Designing a nanobody against a DUF1902 domain-containing protein

The target is a DUF1902 domain-containing protein from Phyllobacteriaceae.

Target sequence: MKIVVEAFWDDEAAVWVASDRDQRGVVTEAETIEELQKKLALIVPDLMADTDSGPIEIELITRSFQTVAA

Starting nanobody, numbered sequentially along the chain: EVQLVESGGGLVQPGGSLTLSCAASGFEEDPDLFAWYRQAPGKKRELVAGIFRSGATYYMDSVKGRFTISRDNAKNSVYLQMNSLRAEDTAVYYCATYEDISGPRHPSRFEFLWGQGTLVTVSS

The two are predicted to dock like this:
């Protein structure tokens, strides 16, 4: 089973906010991408427990933007 | 004992509004996330909205602009303001959270907790 998770940086909260693309109910936040991946590895299996007994592949897609002074 | 108790559901006409409440008790620390999920008969459960300890929020696309999630830390409560309700919003709404329970014996652990649900019916 494959789950596509999109993550965006929230400047006001200073965290990455992640949610799955297919409305499966995955949502979490973390200050770093590494922490986000660790949280997803725990949350996704719990939310998918009654859907599929096979392994779960998580595709994490992130984008970040930075504005710098000239 | 950690508990989540939903209230505020009911029957409302299309275009109407409801405010759902979730009273949280028994937490030693603020949870990382409070979320509202919903499940209509014969359909899978779906995430509606979430609010994080950081203040960040999430909304599913179909409710953006119509629903607002908020929290009141003084009352340990989370609210979902639902406006411009449609027939497709009919479902049992669940308050949910997960709590980081990691420790020496349970590294990298989260506990996912659910309330009992409150029914929202949008019908003429």
């Amino acid at each position: 089973m494959k789950i596509v998770v999109e993550a965006f940086w929230d400047d006001e909260a200073a965290v990455w906010v992640a949610s799955d693309r297919d409305q499966r109910g995955v949502v979490t936040e973390a200050e770093t991408i590494e922490e986000l991946q660790k949280k997803l590895a725990l949350i996704v299996p719990d939310l998918m427990a009654d859907t599929d007994s096979g392994p779960i592949e998580i595709e994490l897609i992130t984008r970040s933007f930075q504005t710098v002074a000239a | 004992e950690v508990q989540l108790v939903e209230s505020g559901g009911g029957l409302v006409q299309p275009g109407g509004s409801l405010t759902l409440s979730c009273a949280a008790s028994g937490f030693e620390e603020d949870p990382d996330l409070f979320a509202w999920y919903r499940q209509a008969p014969g359909k899978k459960r779906e995430l509606v909205a979430g609010i994080f300890r950081s203040g960040a929020t999430y909304y599913m696309d179909s409710v953006k602009g119509r629903f607002t999630i908020s929290r009141d830390n003084a009352k340990n409560s989370v609210y979902l303001q639902m406006n411009s309700l449609r027939a497709e919003d009919t479902a049992v709404y669940y308050c949910a959270t997960y709590e980081d329970i990691s420790g020496p014996r349970h590294p990298s652990r989260f506990e996912f907790l659910w309330g009992q649900g409150t029914l929202v019916t949008v019908s003429s």

All structures and binding outcomes here come from computational prediction, and none has been measured.

Round 1 makes three swaps in the nanobody: Y to T at position 58 in CDR2, and F to V at 110 and F to E at 112 in CDR3. Together they are expected to reduce affinity. Neither the starting design nor the variant docks convincingly, so contacts cannot explain the drop. The starting design remains the parent sequence, meaning the best so far and the base for the next round.

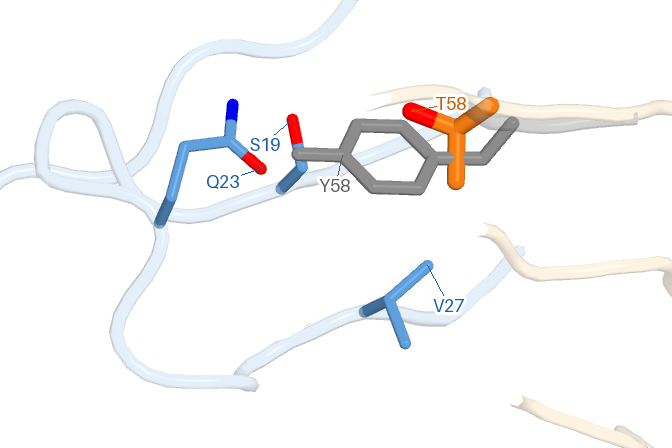
Y to T at binder position 58 near target S19, Q23 and V27, with the old side chain gray, the new one orange and target residues blue. Only one of the repeated predictions is pictured each time, with dashes for its possible hydrogen bonds; the description keeps to bonds found in a majority of the models.

Round 2 tries A to R at position 56 in CDR2, with S to G at both 102 and 108 in CDR3. Predicted binding stays about the same. There is still no reliable placement on the target in which to judge the added charge or flexibility, and the swaps are dropped.

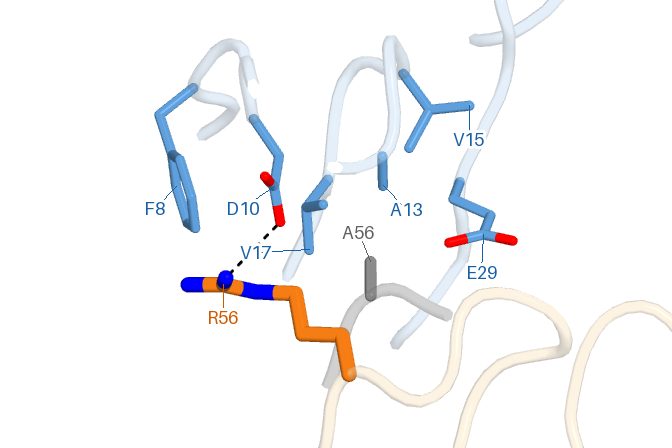
A to R at binder position 56, with target residues including F8, D10 and V17.

Round 3 combines F to Y at position 52 in CDR2, A to R at 56 and S to L at 108. This set is predicted to boost binding greatly, and it becomes the parent sequence. A well-defined complex now appears. Binder Y52 lies against target strand residues V17, T28 and E29 and hydrogen bonds to the backbone of A18, something a phenylalanine side chain has no hydroxyl for. Binder R56 rests on target F8 and forms a salt bridge with D10, while binder L108 meets E34 and K38 on a target helix. The same arginine did not rescue round 2, which suggests the other swaps matter, but none is tested alone.

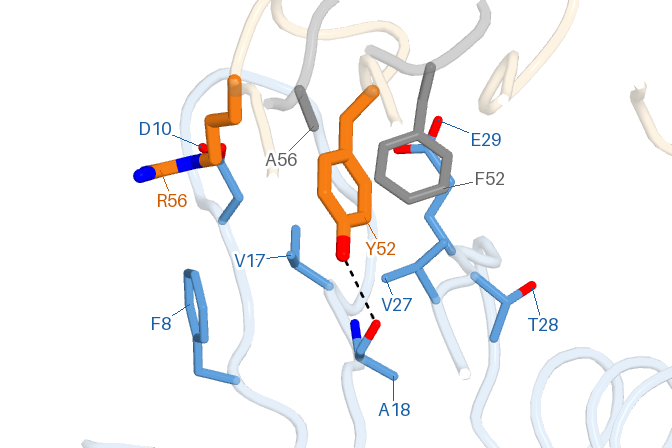
F to Y at binder position 52 and A to R at 56, with target residues including F8, D10, V17 and A18.

In round 4, the swap is R to S at position 53 in CDR2, and it is expected to enhance affinity. The arginine had a backbone hydrogen bond to target E29 and a salt bridge with E31. Serine keeps the backbone bond and adds a second hydrogen bond to E29, although the salt bridge goes, as does a backbone bond from binder L33 to target E29. A short polar side chain may suit this strand better than a long, flexible one that is costly to hold still. S53 is carried forward.

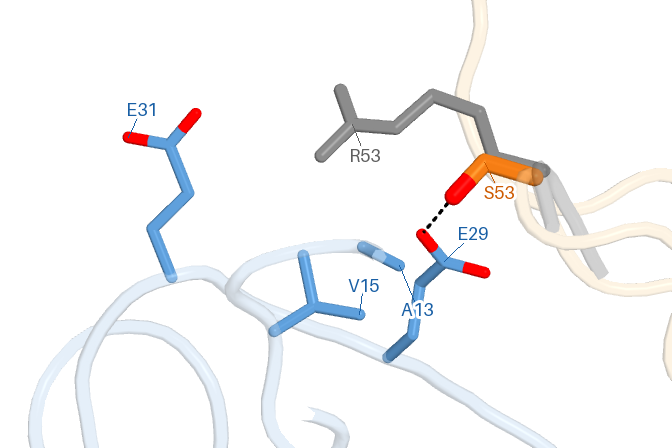
R to S at binder position 53, beside target A13, V15, E29 and E31.

Round 5 brings Y to T at position 52, Y to F at 59 in CDR2 and F to Y at 110. The combination is predicted to diminish binding sharply and is discarded. The variant no longer settles into a credible complex. In the parent sequence, binder Y59 only grazes target Q23, whereas Y52 sits on the strands and F110 lies against target E35, K38 and K39. Disturbing those two rings is the likelier cause, though the effects cannot be separated.

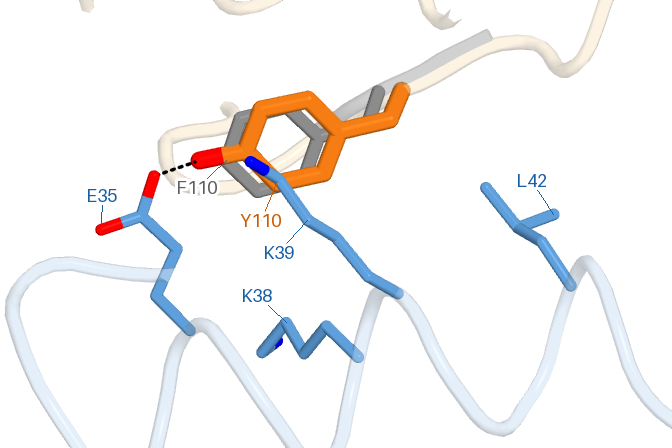
F to Y at binder position 110, with target E35, K38, K39 and L42.

Round 6 changes D to L at position 32 in CDR1, Y to M at 58 and F to A at 110. These swaps are expected to reduce affinity, so the parent sequence stands. Leucine relieves the closeness of two negative charges, binder D32 and target E29, but gives up a salt bridge with target K39. Methionine keeps contact with target V27 while losing S19 and a hydrogen bond to Q23. Alanine touches target L42 in place of the helix surface the ring covered. Any of these losses could contribute.

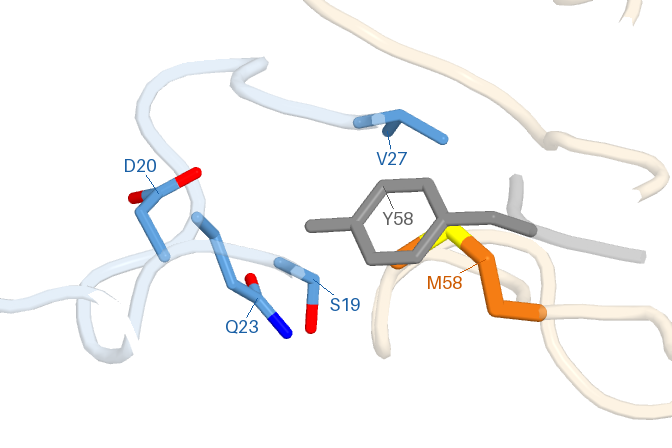
Y to M at binder position 58, near target S19, D20, Q23 and V27.

Round 7, Y to V at position 98 in CDR3, is predicted to boost binding. The tyrosine contacted target T28, K39 and L42, while valine sits against K39 and I43. Binder F112 also gains contact with target L42 and D46. A compact hydrophobic residue plausibly lets this part of the loop fit the helical surface more closely. V98 joins the parent sequence.

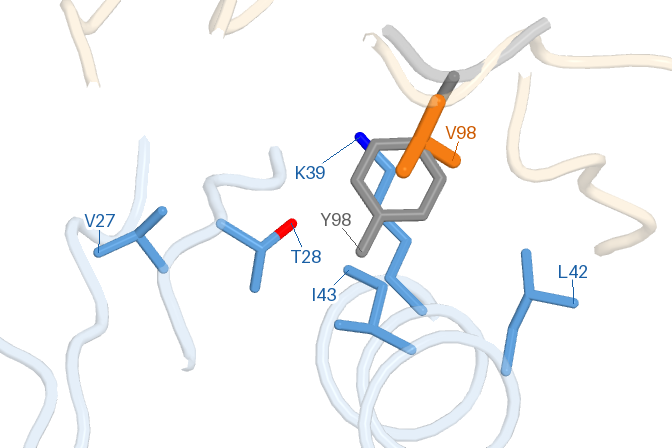
Y to V at binder position 98, among target V27, T28, K39, L42 and I43.

Round 8 touches all three loops, with L to A at position 33 in CDR1, Y to I at 58 and P to Y at 104 in CDR3. The trio is expected to enhance affinity, and all three are kept. Binder A33 still contacts target V27 and T28. Binder I58 only brushes target S19 and V27 and lacks the tyrosine's bond to Q23, a residue that binder D61 also lets go of. Position 104 has no lasting contact before or after. Meanwhile, binder A35 and Y52 gain contact with target V27, and binder Y37 with target G25. Trimming side chains may let their neighbors move in, but no single swap can take the credit.

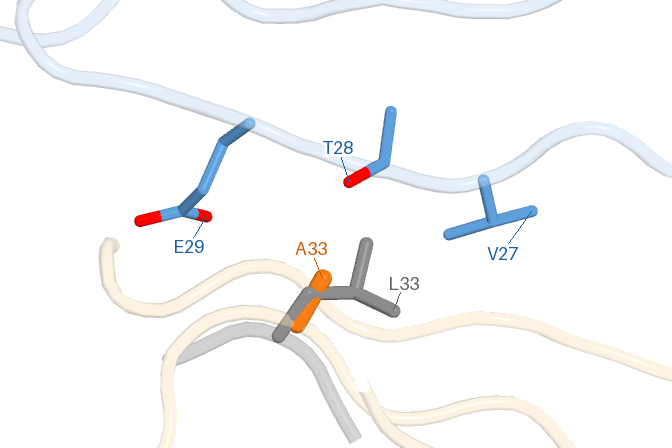
L to A at binder position 33, next to target V27, T28 and E29.

Round 9 tests E to Y at position 99 in CDR3, which leaves expected affinity essentially unchanged. Neither side chain engages the target consistently, which probably explains why trading a charge for a ring matters so little. The parent sequence keeps E99.

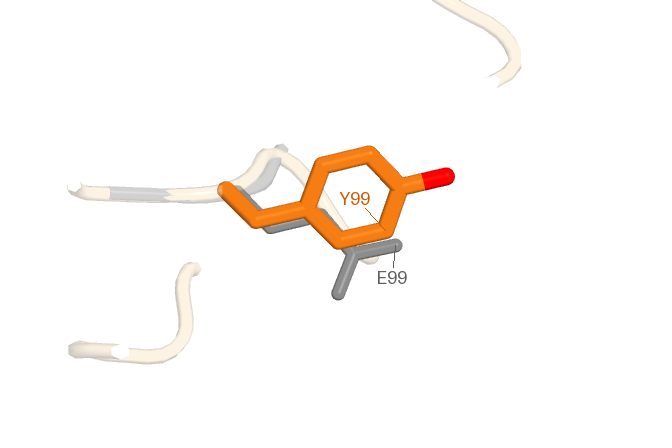
E to Y at binder position 99, with no target residue near enough to show.

Round 10 swaps V to S at position 98 and is predicted to diminish binding. Serine hydrogen bonds to target T28 and, through the backbone, to K39, but loses valine's packing against K39 and I43. Binder L108 also loses target E34 and E35, and binder A33 loses target T28. The new polar bonds apparently do not repay the lost packing. With both tyrosine and serine behind it, valine stays, and the site seems to favor modest hydrophobic bulk.

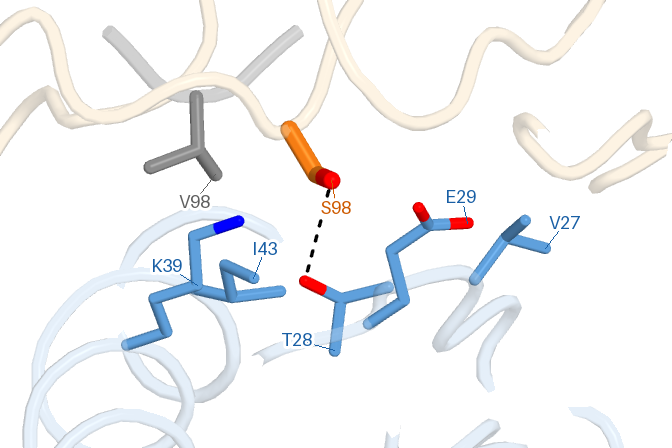
V to S at binder position 98, with target residues including T28, K39 and I43.

For round 11, the swap is F to I at position 110. It is expected to reduce affinity and is not kept. Isoleucine still reaches target K38 and K39 but exchanges E35 for L42, and binder L108 slips off target E34. Lysine and glutamate have nonpolar stems beneath their charged tips, and a broad ring probably covers those better than a branched side chain does.

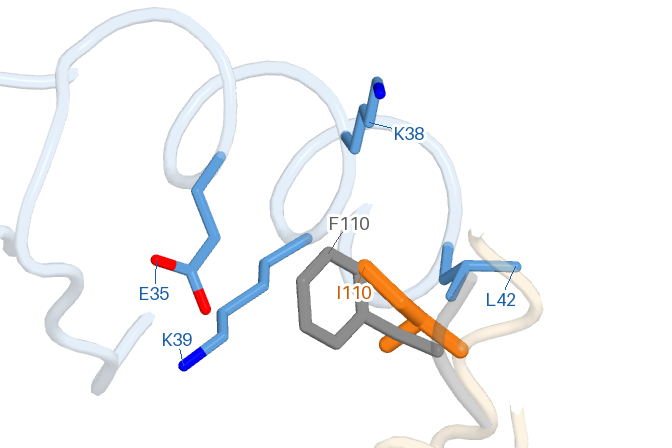
F to I at binder position 110, facing target E35, K38, K39 and L42.

Round 12 introduces D to Y at position 32, Y to W at 52 and R to H at 56. Jointly they are predicted to diminish binding severely, and none is retained. Binder Y32 gains a hydrogen bond to target D10 and contacts with A13, V15 and V17, but forfeits the K39 salt bridge. Binder W52 bonds to the backbone of target T28 instead of A18, while H56 stays on target F8. Both hydrogen bonds from binder S53 to target E29 disappear. The added bulk may push the loops out of alignment, so that new contacts come at the expense of better ones.

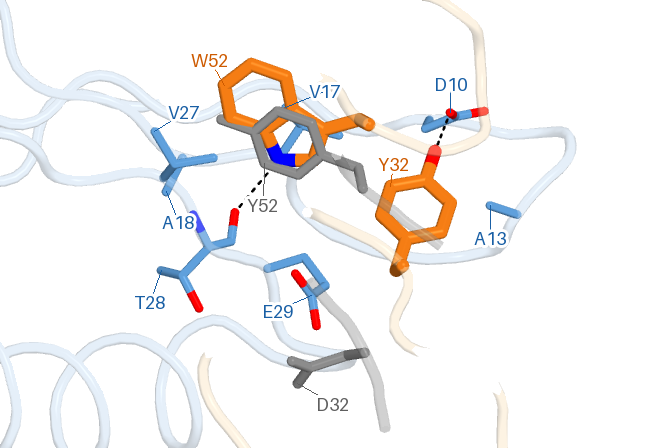
Y to W at binder position 52 and D to Y at 32, with target residues including D10, V17, A18, T28 and E29.

Round 13 makes D to R at position 32, S to K at 54 in CDR2 and R to A at 56, a set expected to reduce affinity. Binder K54 settles against target E12 and A13, where serine only skimmed D10 and A13. However, binder R32 cannot pair with the positive target K39 and hardly reaches E29, and A56 loses target F8. Binder W114 also stops packing against target D46. The losses seem to outweigh the gain, and the parent sequence is unchanged.

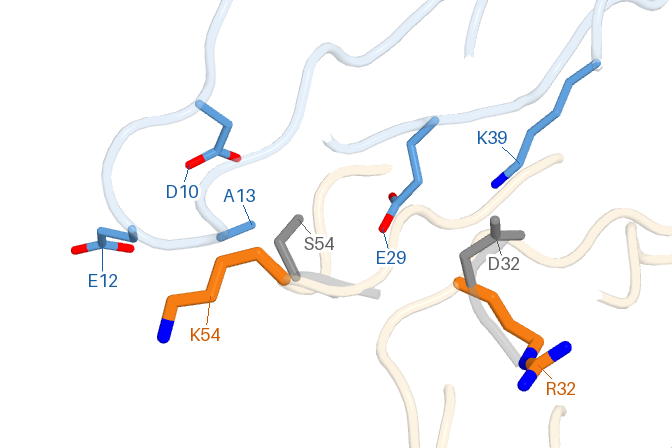
D to R at binder position 32 and S to K at 54, near target D10, E12, A13, E29 and K39.

Round 14 tries Y to D at position 52, R to K at 56 and L to Y at 108. These are predicted to diminish binding by a wide margin and are rejected. No trustworthy complex remains to inspect. The parent residues cover the target's V17, V27 and T28 patch, its F8, and its E34, E35 and K38 patch, respectively. Putting a charge on the largely nonpolar first patch is one plausible problem, but all three sites change at once.

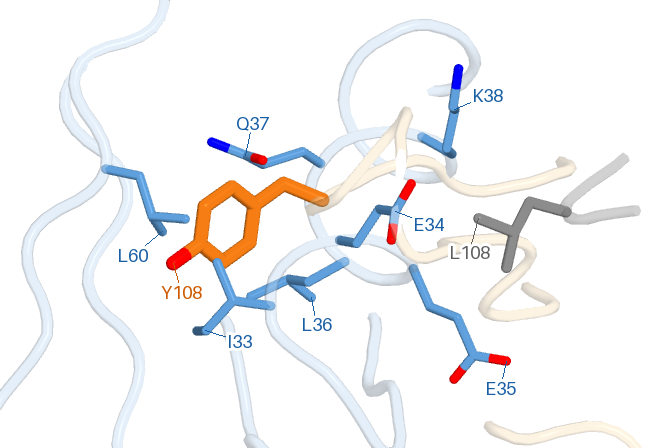
L to Y at binder position 108, with the variant overlaid on the parent sequence's pose near target E34, E35 and K38.

Round 15 is F to Y at position 112, with no appreciable effect on predicted binding. Both rings contact target I43 and D46, though tyrosine loses target L47. Its hydroxyl finds no hydrogen bond to the target and seems to add little. F112 stays.

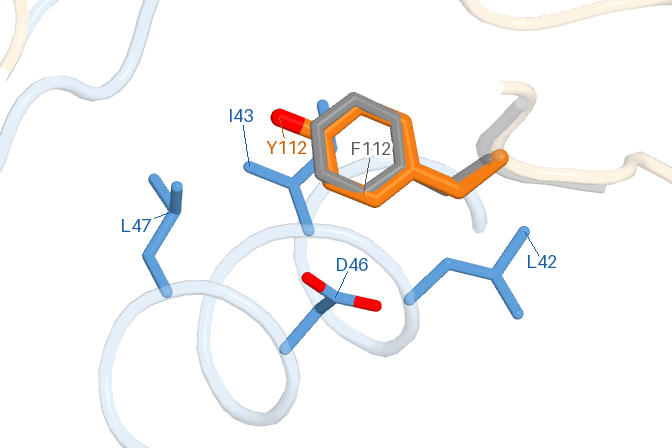
F to Y at binder position 112, alongside target L42, I43, D46 and L47.

Round 16 swaps Y to V at position 52, which is expected to reduce affinity. Valine touches target V17 and E29 but loses V27, T28 and the hydrogen bond to the A18 backbone. Binder A35 also loses target V27, and gains such as a bond from binder S54 to target D10 apparently fall short. This lone swap supports the idea that tyrosine's reach and hydroxyl suit the site, and Y52 is retained.

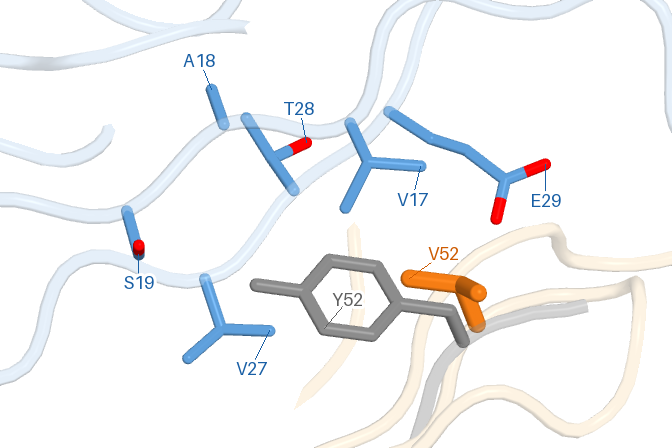
Y to V at binder position 52, with target residues including V17, A18, V27 and T28.

The best design overall comes from round 8 and is expected to enhance affinity greatly over the start. Its new residues are A33, Y52, S53, R56, I58, V98, Y104 and L108.

Final sequence: EVQLVESGGGLVQPGGSLTLSCAASGFEEDPDAFAWYRQAPGKKRELVAGIYSSGRTIYMDSVKGRFTISRDNAKNSVYLQMNSLRAEDTAVYYCATVEDISGYRHPLRFEFLWGQGTLVTVSS

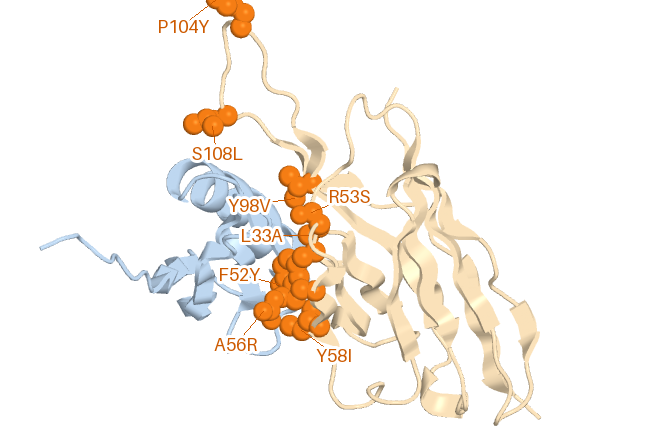
The whole final complex, with the target pale blue, the binder pale orange and side chains that differ from the start as orange spheres.

The predictions favor a binder that covers both the target's strands and its helical surface. On the strands, they favor tyrosine at 52 to span target V17, V27 and T28 and bond to the A18 backbone, with a small polar residue at 53 to bond to target E29. Binder A33 against target V27, R56 on target F8 and D32 paired with target K39 also belong to the favored arrangement, although these were only changed in groups.

On the helical surface, the predictions favor a compact hydrophobic residue at 98 and phenylalanine at 110, accompanied by leucine at 108 and either phenylalanine or tyrosine at 112. Binder framework residues Y37, K44, R45, L47 and W114 extend the modelled interface over target G25, V27, D46, L47, D50 and T51, but were never varied.

The swaps to avoid, on these predictions, are valine at 52, tyrosine or serine at 98, isoleucine at 110, and combinations that replace Y52 or remove the acid at 32. Throughout, a side chain that fits while preserving its neighbors' contacts tends to fare better than one that adds contacts at their expense.